# Side-chain changes in a minibinder against a DUF3783 domain-containing protein

We start with a 66-residue, three-helix minibinder resting against a bacterial DUF3783 domain-containing protein. All structures and outcomes here are computed predictions, not experimental measurements.

The target: MPSVGVLICGYHQEDARTIKAFLDKTLDTYVMMVSASRKSDMKIIDILKKGPEECFEDEKIKILMFLGFSEVQTHMVLEGFPESGGLKRPIFCALTDQNQRWPLRGLIEHLVEEHRQWTGKGA

The starting binder: SEFRRLADAALEYASRSVLRILIRFARRLYRAVRGRDAAFAREVERGLRELEERYEWFRRRGPRPQ

Predicted starting complex, target first:
């Protein structure tokens, strides 16, 4: 059975726990959560090798990267992502062969620019 | 409908890499239902077209993967 996880950035601990609970319940399995707070100079692959840590910092930019998700699992999370209690939706991305070698800073810049262009065009 | 909600969430929050995944999903779904439920198939096709247009616009004009 393939293992599944997420890399998150920009959520404080309480919100991260809410997201973790949602993921475990929605996918009916343990979902590994890796926080990327304070790791902007590290390559994505190296952050994942370090694994879970206790650093969860709130930032304006929210990112959630799917790790090993199936197409069905991906759409379930997009459909059901909780927004109650002030929890903000992240920019959702998936791990790829290319971006795993990027510094997190580069991924964030890429996603923010992508998102800005979409919201500027989505009127 | 659930597919409309998925398409709307994707158009607002999904990056290019996730859009690609959802387009593949939607294409498979369309093929599965087009001979069985015409109304749902049209709904899926409409959402799929929107996702594809956003993905193609992004490929031509947006930032490229490094």
């Amino acid at each position: 059975m393939p293992s599944v996880g997420v890399l998150i950035c920009g959520y404080h601990q309480e919100d991260a726990r809410t997201i973790k609970a949602f993921l475990d319940k929605t996918l009916d399995t343990y979902v590994m959560m890796v926080s990327a707070s304070r790791k902007s100079d590290m390559k994505i692959i190296d952050i994942l090798k370090k694994g879970p840590e206790e650093c969860f910092e709130d930032e304006k930019i929210k990112i959630l990267m799917f790790l090993g998700f199936s197409e069905v699992q991906t759409h379930m999370v997009l459909e059901g992502f909780p927004e109650s209690g002030g929890l903000k939706r992240p920019i959702f991305c998936a791990l790829t062969d290319q971006n795993q070698r990027w510094p997190l800073r580069g991924l964030i810049e890429h996603l923010v620019e992508e998102h800005r262009q979409w919201t500027g065009k989505g009127a | 409908s659930e597919f409309r909600r998925l398409a709307d969430a994707a158009l607002e929050y999904a990056s290019r890499s996730v859009l690609r995944i959802l387009i593949r999903f939607a294409r498979r779904l369309y093929r599965a239902v087009r001979g069985r439920d015409a109304a749902f198939a049209r709904e899926v096709e409409r959402g799929l077209r929107e996702l594809e247009e956003r993905y193609e616009w992004f490929r031509r004009r947006g930032p490229r993967p490094q």

The binder's second helix lays Val18, Ile21, Leu22 and Phe25 on a target surface that includes Phe66, Thr74, His75, Leu78 and Phe92, while its arginines pair with target Glu71 and Glu114. Binder Tyr13 and Ser15 hydrogen-bond to the backbone of target Phe92. The first helix passes target His75, and the third covers target Gln117 and Trp118. This design is the current lead until a variant outranks it, and each variant builds on the lead of the moment.

1. L19Q puts a polar amide in place of a second-helix leucine that rests on target Trp118. Scored against the current lead, its predicted binding is far worse, so leucine stays. The model finds no reliable pose, probably because glutamine is a poor partner for a broad, largely nonpolar ring.

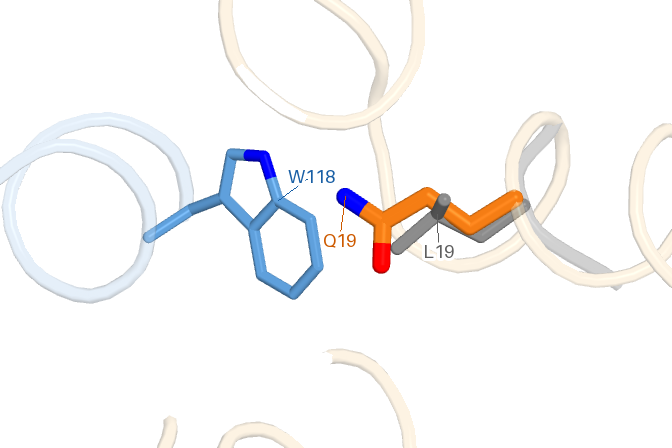
L19Q beside target Trp118, with the old side chain gray, the new one orange and the target blue. Only one of the repeated predictions is pictured each time, with dashes for its possible hydrogen bonds; the discussion ignores those that don't recur across predictions.

2. A10G removes a first-helix methyl group that only grazes target Trp118. We expect binding about on par with the current lead, and alanine is kept. Glycine makes no lasting contact, which suggests that the methyl contributes little to the interface.

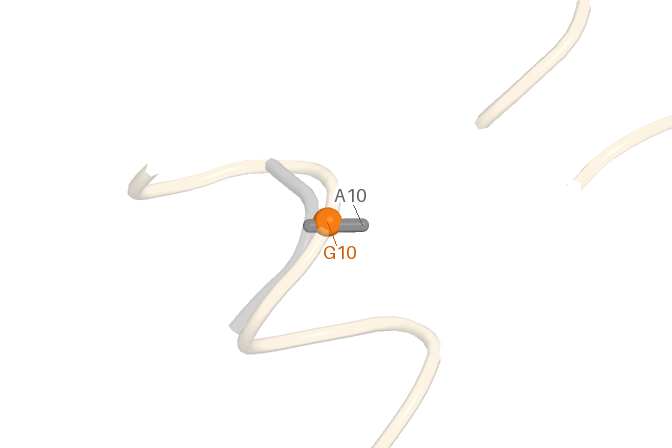
A10G, with no target residue close enough to be drawn.

3. R54I replaces a third-helix arginine, lying against target Trp118, with a shorter, branched hydrophobe. Our model suggests that this greatly hinders recognition, and the lead stands. No convincing pose emerges. Arginine's reach and positive charge may both matter, since cations interact favorably with aromatic rings.

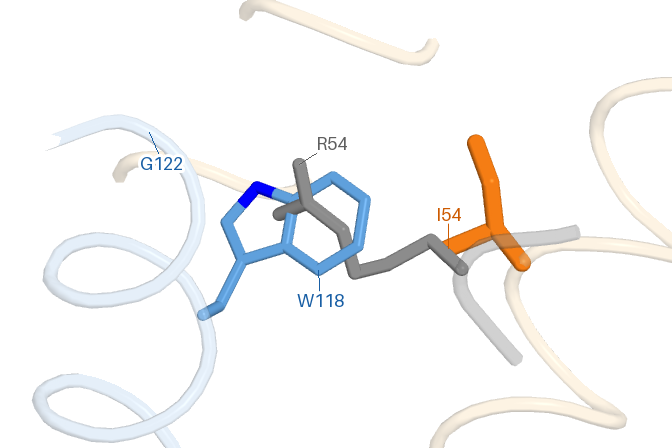
R54I with target Trp118 and Gly122.

4. L6A trims a first-helix leucine that contacts target His75. The computed effect on binding is favorable, and this becomes the current lead. Ala6 meets target His75, Leu78 and Glu79. Binder Glu2 and Arg5 also gain contact with that glutamate, Arg5 through a salt bridge. The smaller side chain seems to let the helix settle closer.

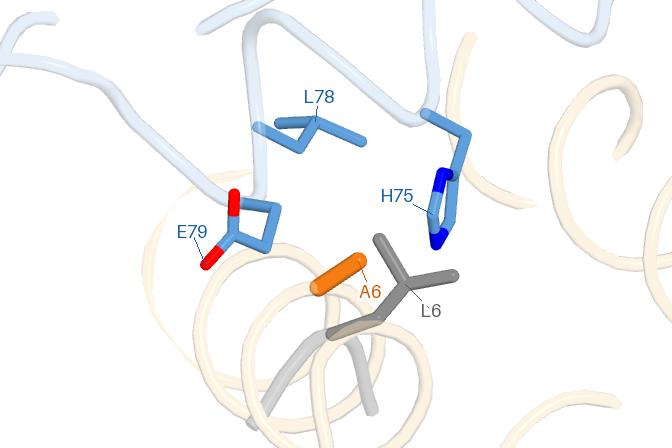
L6A with target His75, Leu78 and Glu79.

5. A14I+R64G changes two loop residues: Ala14 brushes target Phe92, and Arg64 has no regular partner. The prediction is a large loss of affinity, so neither mutation is kept. The binder's placement becomes uncertain. Isoleucine might crowd the neighboring backbone hydrogen bonds, but we cannot separate that from glycine's added flexibility.

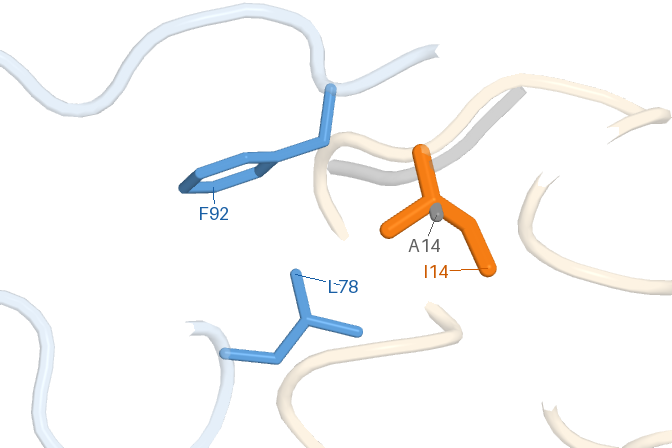
A14I with target Leu78 and Phe92.

6. V18I adds one carbon to a second-helix valine nestled among target Phe66, Leu78, Phe92 and Cys93. The model judges binding far worse than the current lead's, and valine stays. Isoleucine loses target Leu78 and gains Thr74 and Ala94, while binder Arg16 adds packing against target Glu114. The site may be too snug for extra bulk, so added contacts need not mean a better fit.

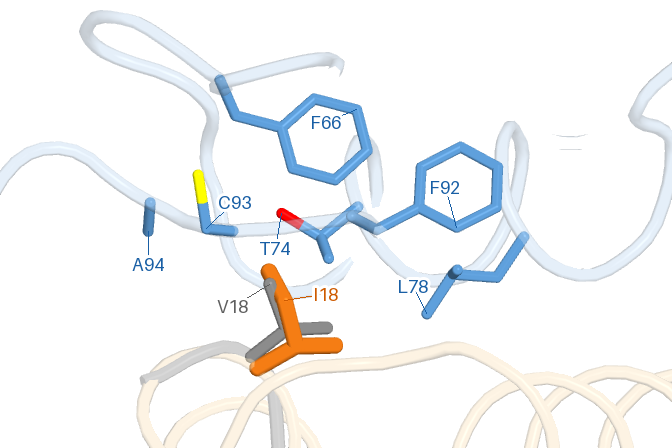
V18I among target Phe66, Thr74, Leu78, Phe92, Cys93 and Ala94.

7. W57Y shrinks a third-helix aromatic that leans on target Gln117, Trp118 and Lys121. We expect stronger binding, and this variant becomes the current lead. Tyrosine only skims those same residues, so the contacts do not explain the gain.

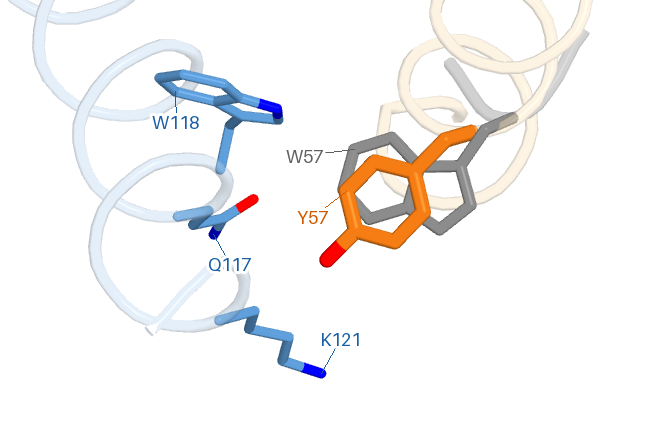
W57Y with target Gln117, Trp118 and Lys121.

8. Y13A+F58I removes two rings. First-helix Tyr13 contacts and hydrogen-bonds to target Arg89 and Phe92, while third-helix Phe58 covers target Glu114 and Trp118. Our model suggests that recognition is essentially unaffected, and the lead is unchanged. Both replacements keep their packing partners. Ala13 loses the hydrogen bond to target Arg89 but retains the backbone bond to Phe92, which may be why its ring is dispensable here.

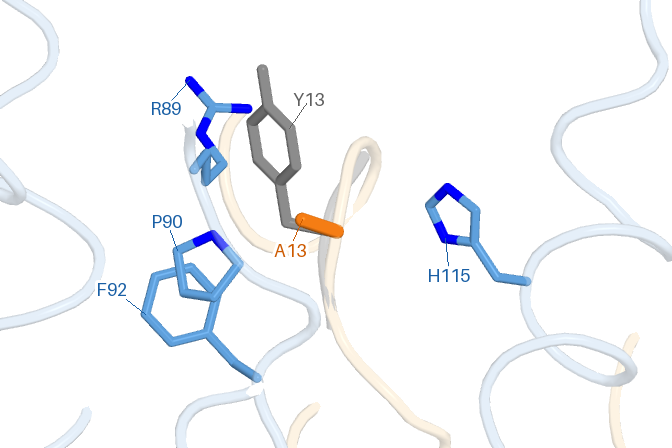
Y13A with target Arg89, Pro90, Phe92 and His115.

9. F3D+R5N+R54M alters the first and third helices. Phe3 grazes target His75, Arg5 forms a salt bridge with target Glu79, and Arg54 lies on target Trp118. The computed effect on binding is strongly unfavorable, and all are dropped. No dependable pose remains. Removing two positive charges and adding a negative one plausibly suits this glutamate-rich surface poorly, though no single mutation can be blamed.

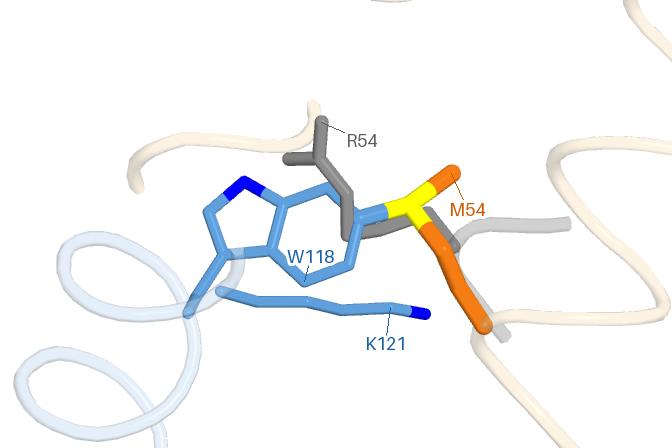
R54M with target Trp118 and Lys121.

10. A6I+L11F+L22Y enlarges three side chains. In the first helix, Ala6 sits against target His75, Leu78 and Glu79, and Leu11 brushes target Trp118. In the second, Leu22 meets target His75. Predicted affinity falls sharply, so the lead holds. The model cannot place the binder with confidence, perhaps because the combined bulk holds the helices away from the surface.

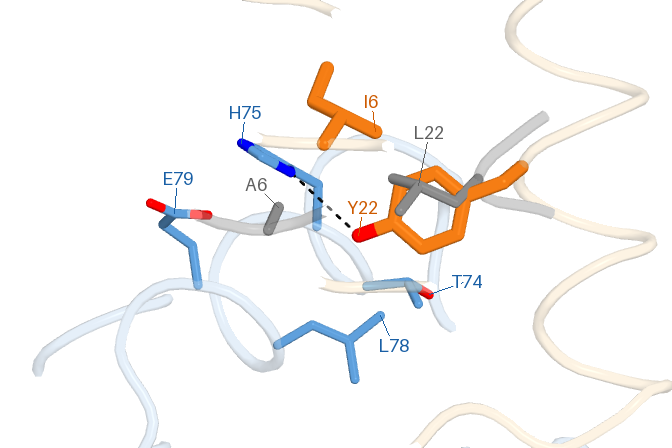
A6I+L22Y with target Thr74, His75, Leu78 and Glu79.

11. A6H changes only that alanine, bringing a polar ring toward target His75, Leu78 and Glu79. Against the current lead, modelled binding is far worse, and alanine stays. There is no trustworthy pose to inspect, but with alanine outranking both leucine and histidine, limited room is a reasonable inference.

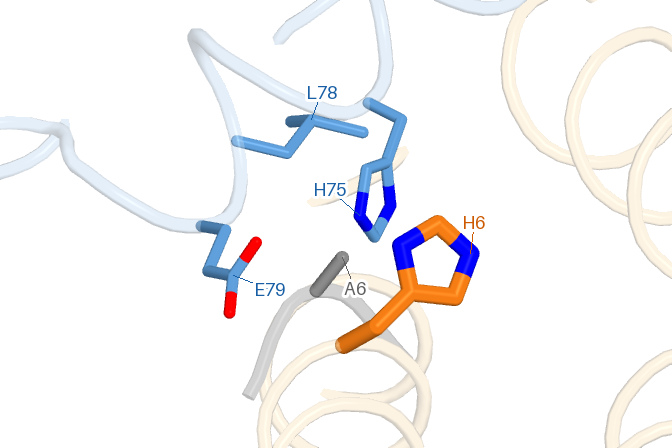
A6H with target His75, Leu78 and Glu79.

12. E2Y+Y13E+V18Y changes first-helix Glu2, beside target Glu79; Tyr13, on target Arg89 and Phe92; and Val18, in the hydrophobic patch around target Phe66. We expect much weaker binding, and nothing carries forward. The pose is unresolved. Tyrosine could well overfill a site where even isoleucine fares badly, although the other mutations may contribute.

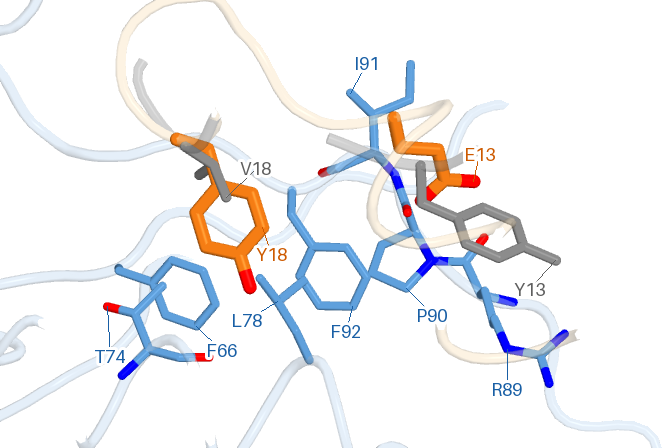
V18Y+Y13E laid onto the earlier design's pose, with target residues including Phe66, Leu78, Arg89 and Phe92.

13. Y13S+R28L removes the ring lying on target Arg89 and Phe92, along with a second-helix arginine paired with target Glu71. Our model suggests that recognition suffers greatly, so the lead remains. Ser13 keeps the backbone bond to target Phe92, still touches Arg89 and adds a hydrogen bond to Pro90's backbone. Binder Leu28 finds no stable partner. Since alanine is tolerated at position 13 in variant 8, the lost salt bridge is a plausible cause, though it is not isolated.

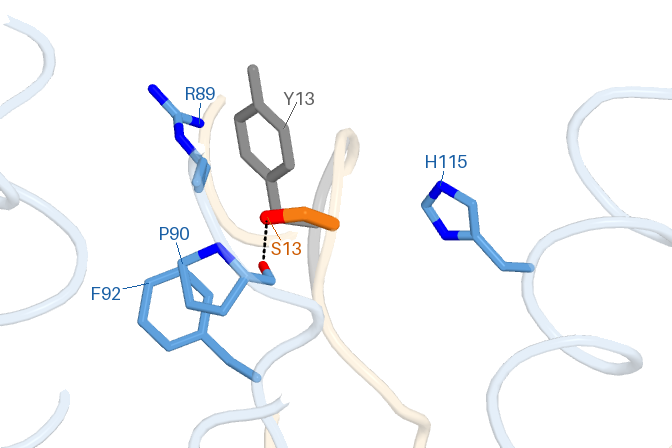
Y13S with target Arg89, Pro90, Phe92 and His115.

14. Y57W+F58L+R61N reworks the third helix. Tyr57 skims target Gln117, Trp118 and Lys121, Phe58 covers target Glu114 and Trp118, and Arg61 just reaches target Gln117. The computed effect on binding is favorable, and all three enter the current lead. Trp57 rests on target Gln117 and Lys121, Leu58 and Asn61 keep their predecessors' contacts, and binder Arg16 gains packing against target Glu114. Tyrosine outranks tryptophan in variant 7, so the benefit presumably comes from the other mutations or the combination.

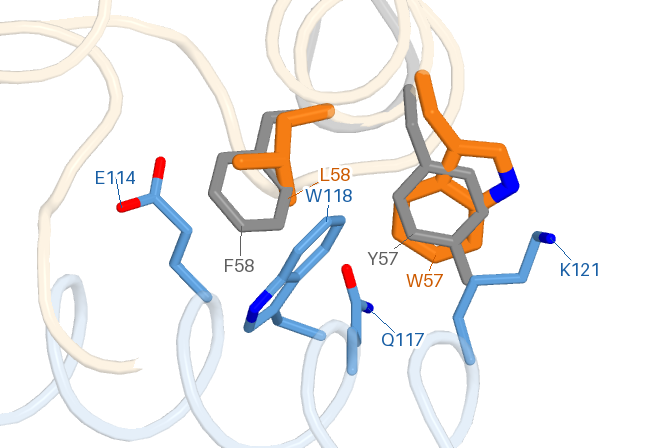
F58L+Y57W with target Glu114, Gln117, Trp118 and Lys121.

15. E2A+R54K removes the negative charge beside target Glu79 and exchanges one cation for another on target Trp118. The prediction is a gain of affinity, making this the current lead. Both new residues keep those partners. Binder Leu22 gains contact with target Leu78, while binder Arg64 loses a backbone hydrogen bond to target His110. Relief of charge repulsion may help, but the lysine could share the credit.

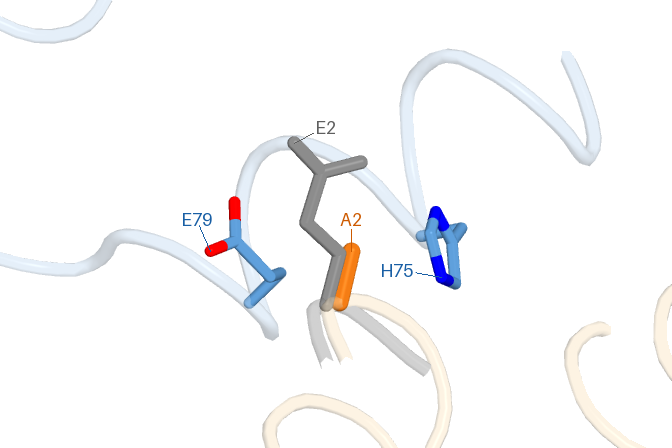
E2A with target His75 and Glu79.

16. F25Y adds a hydroxyl to the second-helix ring lying across target Glu71, Val72 and His75. The model judges binding roughly equivalent, so phenylalanine stays. Tyrosine keeps the same partners, suggesting that the ring is what matters. Binder Arg64 and Gln66 gain contacts with target His110, and Gln66 also with target Asn99, without evident benefit.

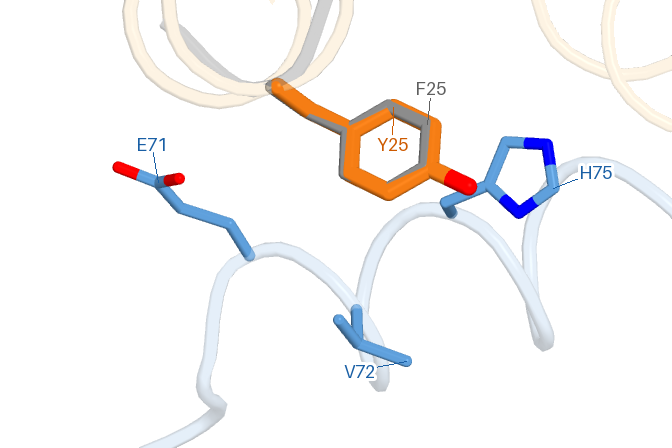
F25Y with target Glu71, Val72 and His75.

17. K54M+L58K moves a positive charge along the third helix, where Lys54 meets target Trp118 and Leu58 meets target Glu114. We expect weaker binding, and the lead is retained. Both new side chains touch target Trp118, and Lys58 forms a salt bridge with target Glu114, but binder Leu22 loses target Leu78. The new bridge apparently cannot offset the changes that come with it.

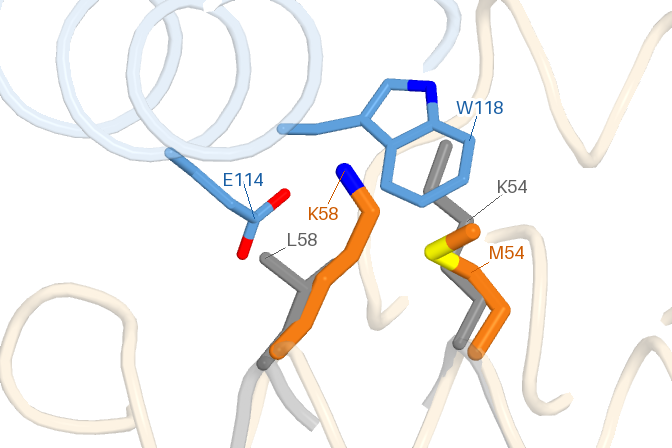
L58K+K54M with target Glu114 and Trp118.

18. L58H puts a polar ring in place of the leucine against target Glu114. Our model suggests that this hinders recognition, and leucine stays. Histidine touches both target Glu114 and Trp118, so lost contact is not the explanation. The position may simply prefer a nonpolar side chain.

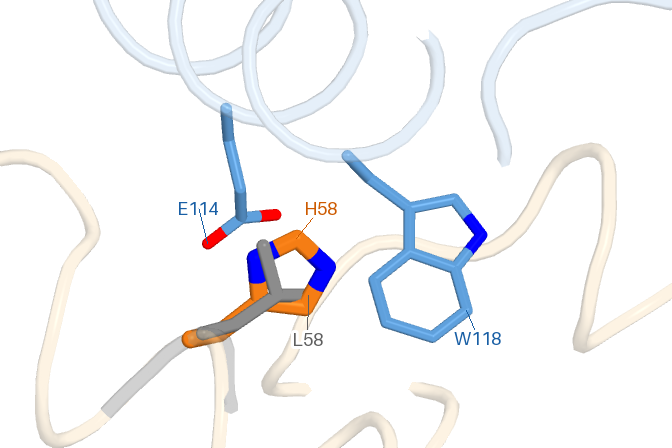
L58H with target Glu114 and Trp118.

The best design overall is variant 15, which differs from the start by E2A+L6A+R54K+F58L+R61N. Its predicted binding is far better than the starting design's, and its interface is modelled with confidence.

Its sequence: SAFRRAADAALEYASRSVLRILIRFARRLYRAVRGRDAAFAREVERGLRELEEKYEWLRRNGPRPQ

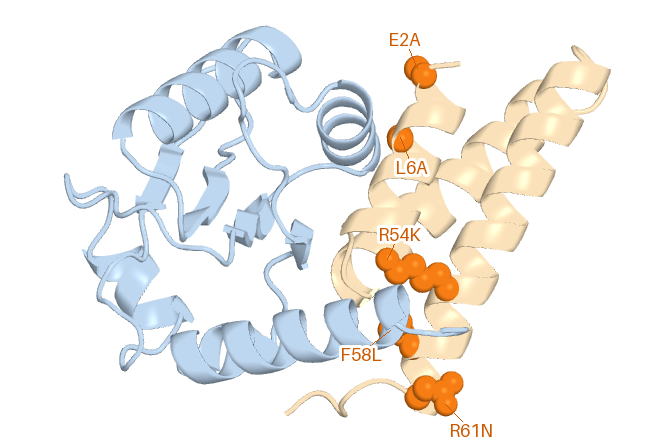
The whole final complex, with the target pale blue, the binder pale orange and side chains that differ from the start as orange spheres.

So what does this target want? The predictions favor a closely fitted nonpolar face on the binder's second helix, with valine at 18, Ile21, Leu22 and an aromatic ring at 25. Around it, the best design keeps hydrogen bonds from positions 13, 15 and 17 to the backbone of target Phe92 and Ala94. It also pairs binder Arg16 with target Glu114, and binder Arg24 and Arg28 with target Glu71.

Near target Glu79, the predictions favor alanine at binder position 6 and, less certainly, arginine at 5 and a neutral residue at 2. Around target Trp118, they favor leucine at 19, a long positive side chain at 54 and a nonpolar one at 58, with tyrosine or tryptophan at 57. They argue against extra bulk at 6 or 18, polar replacements at 19 or 58, and loss of the charge at 54.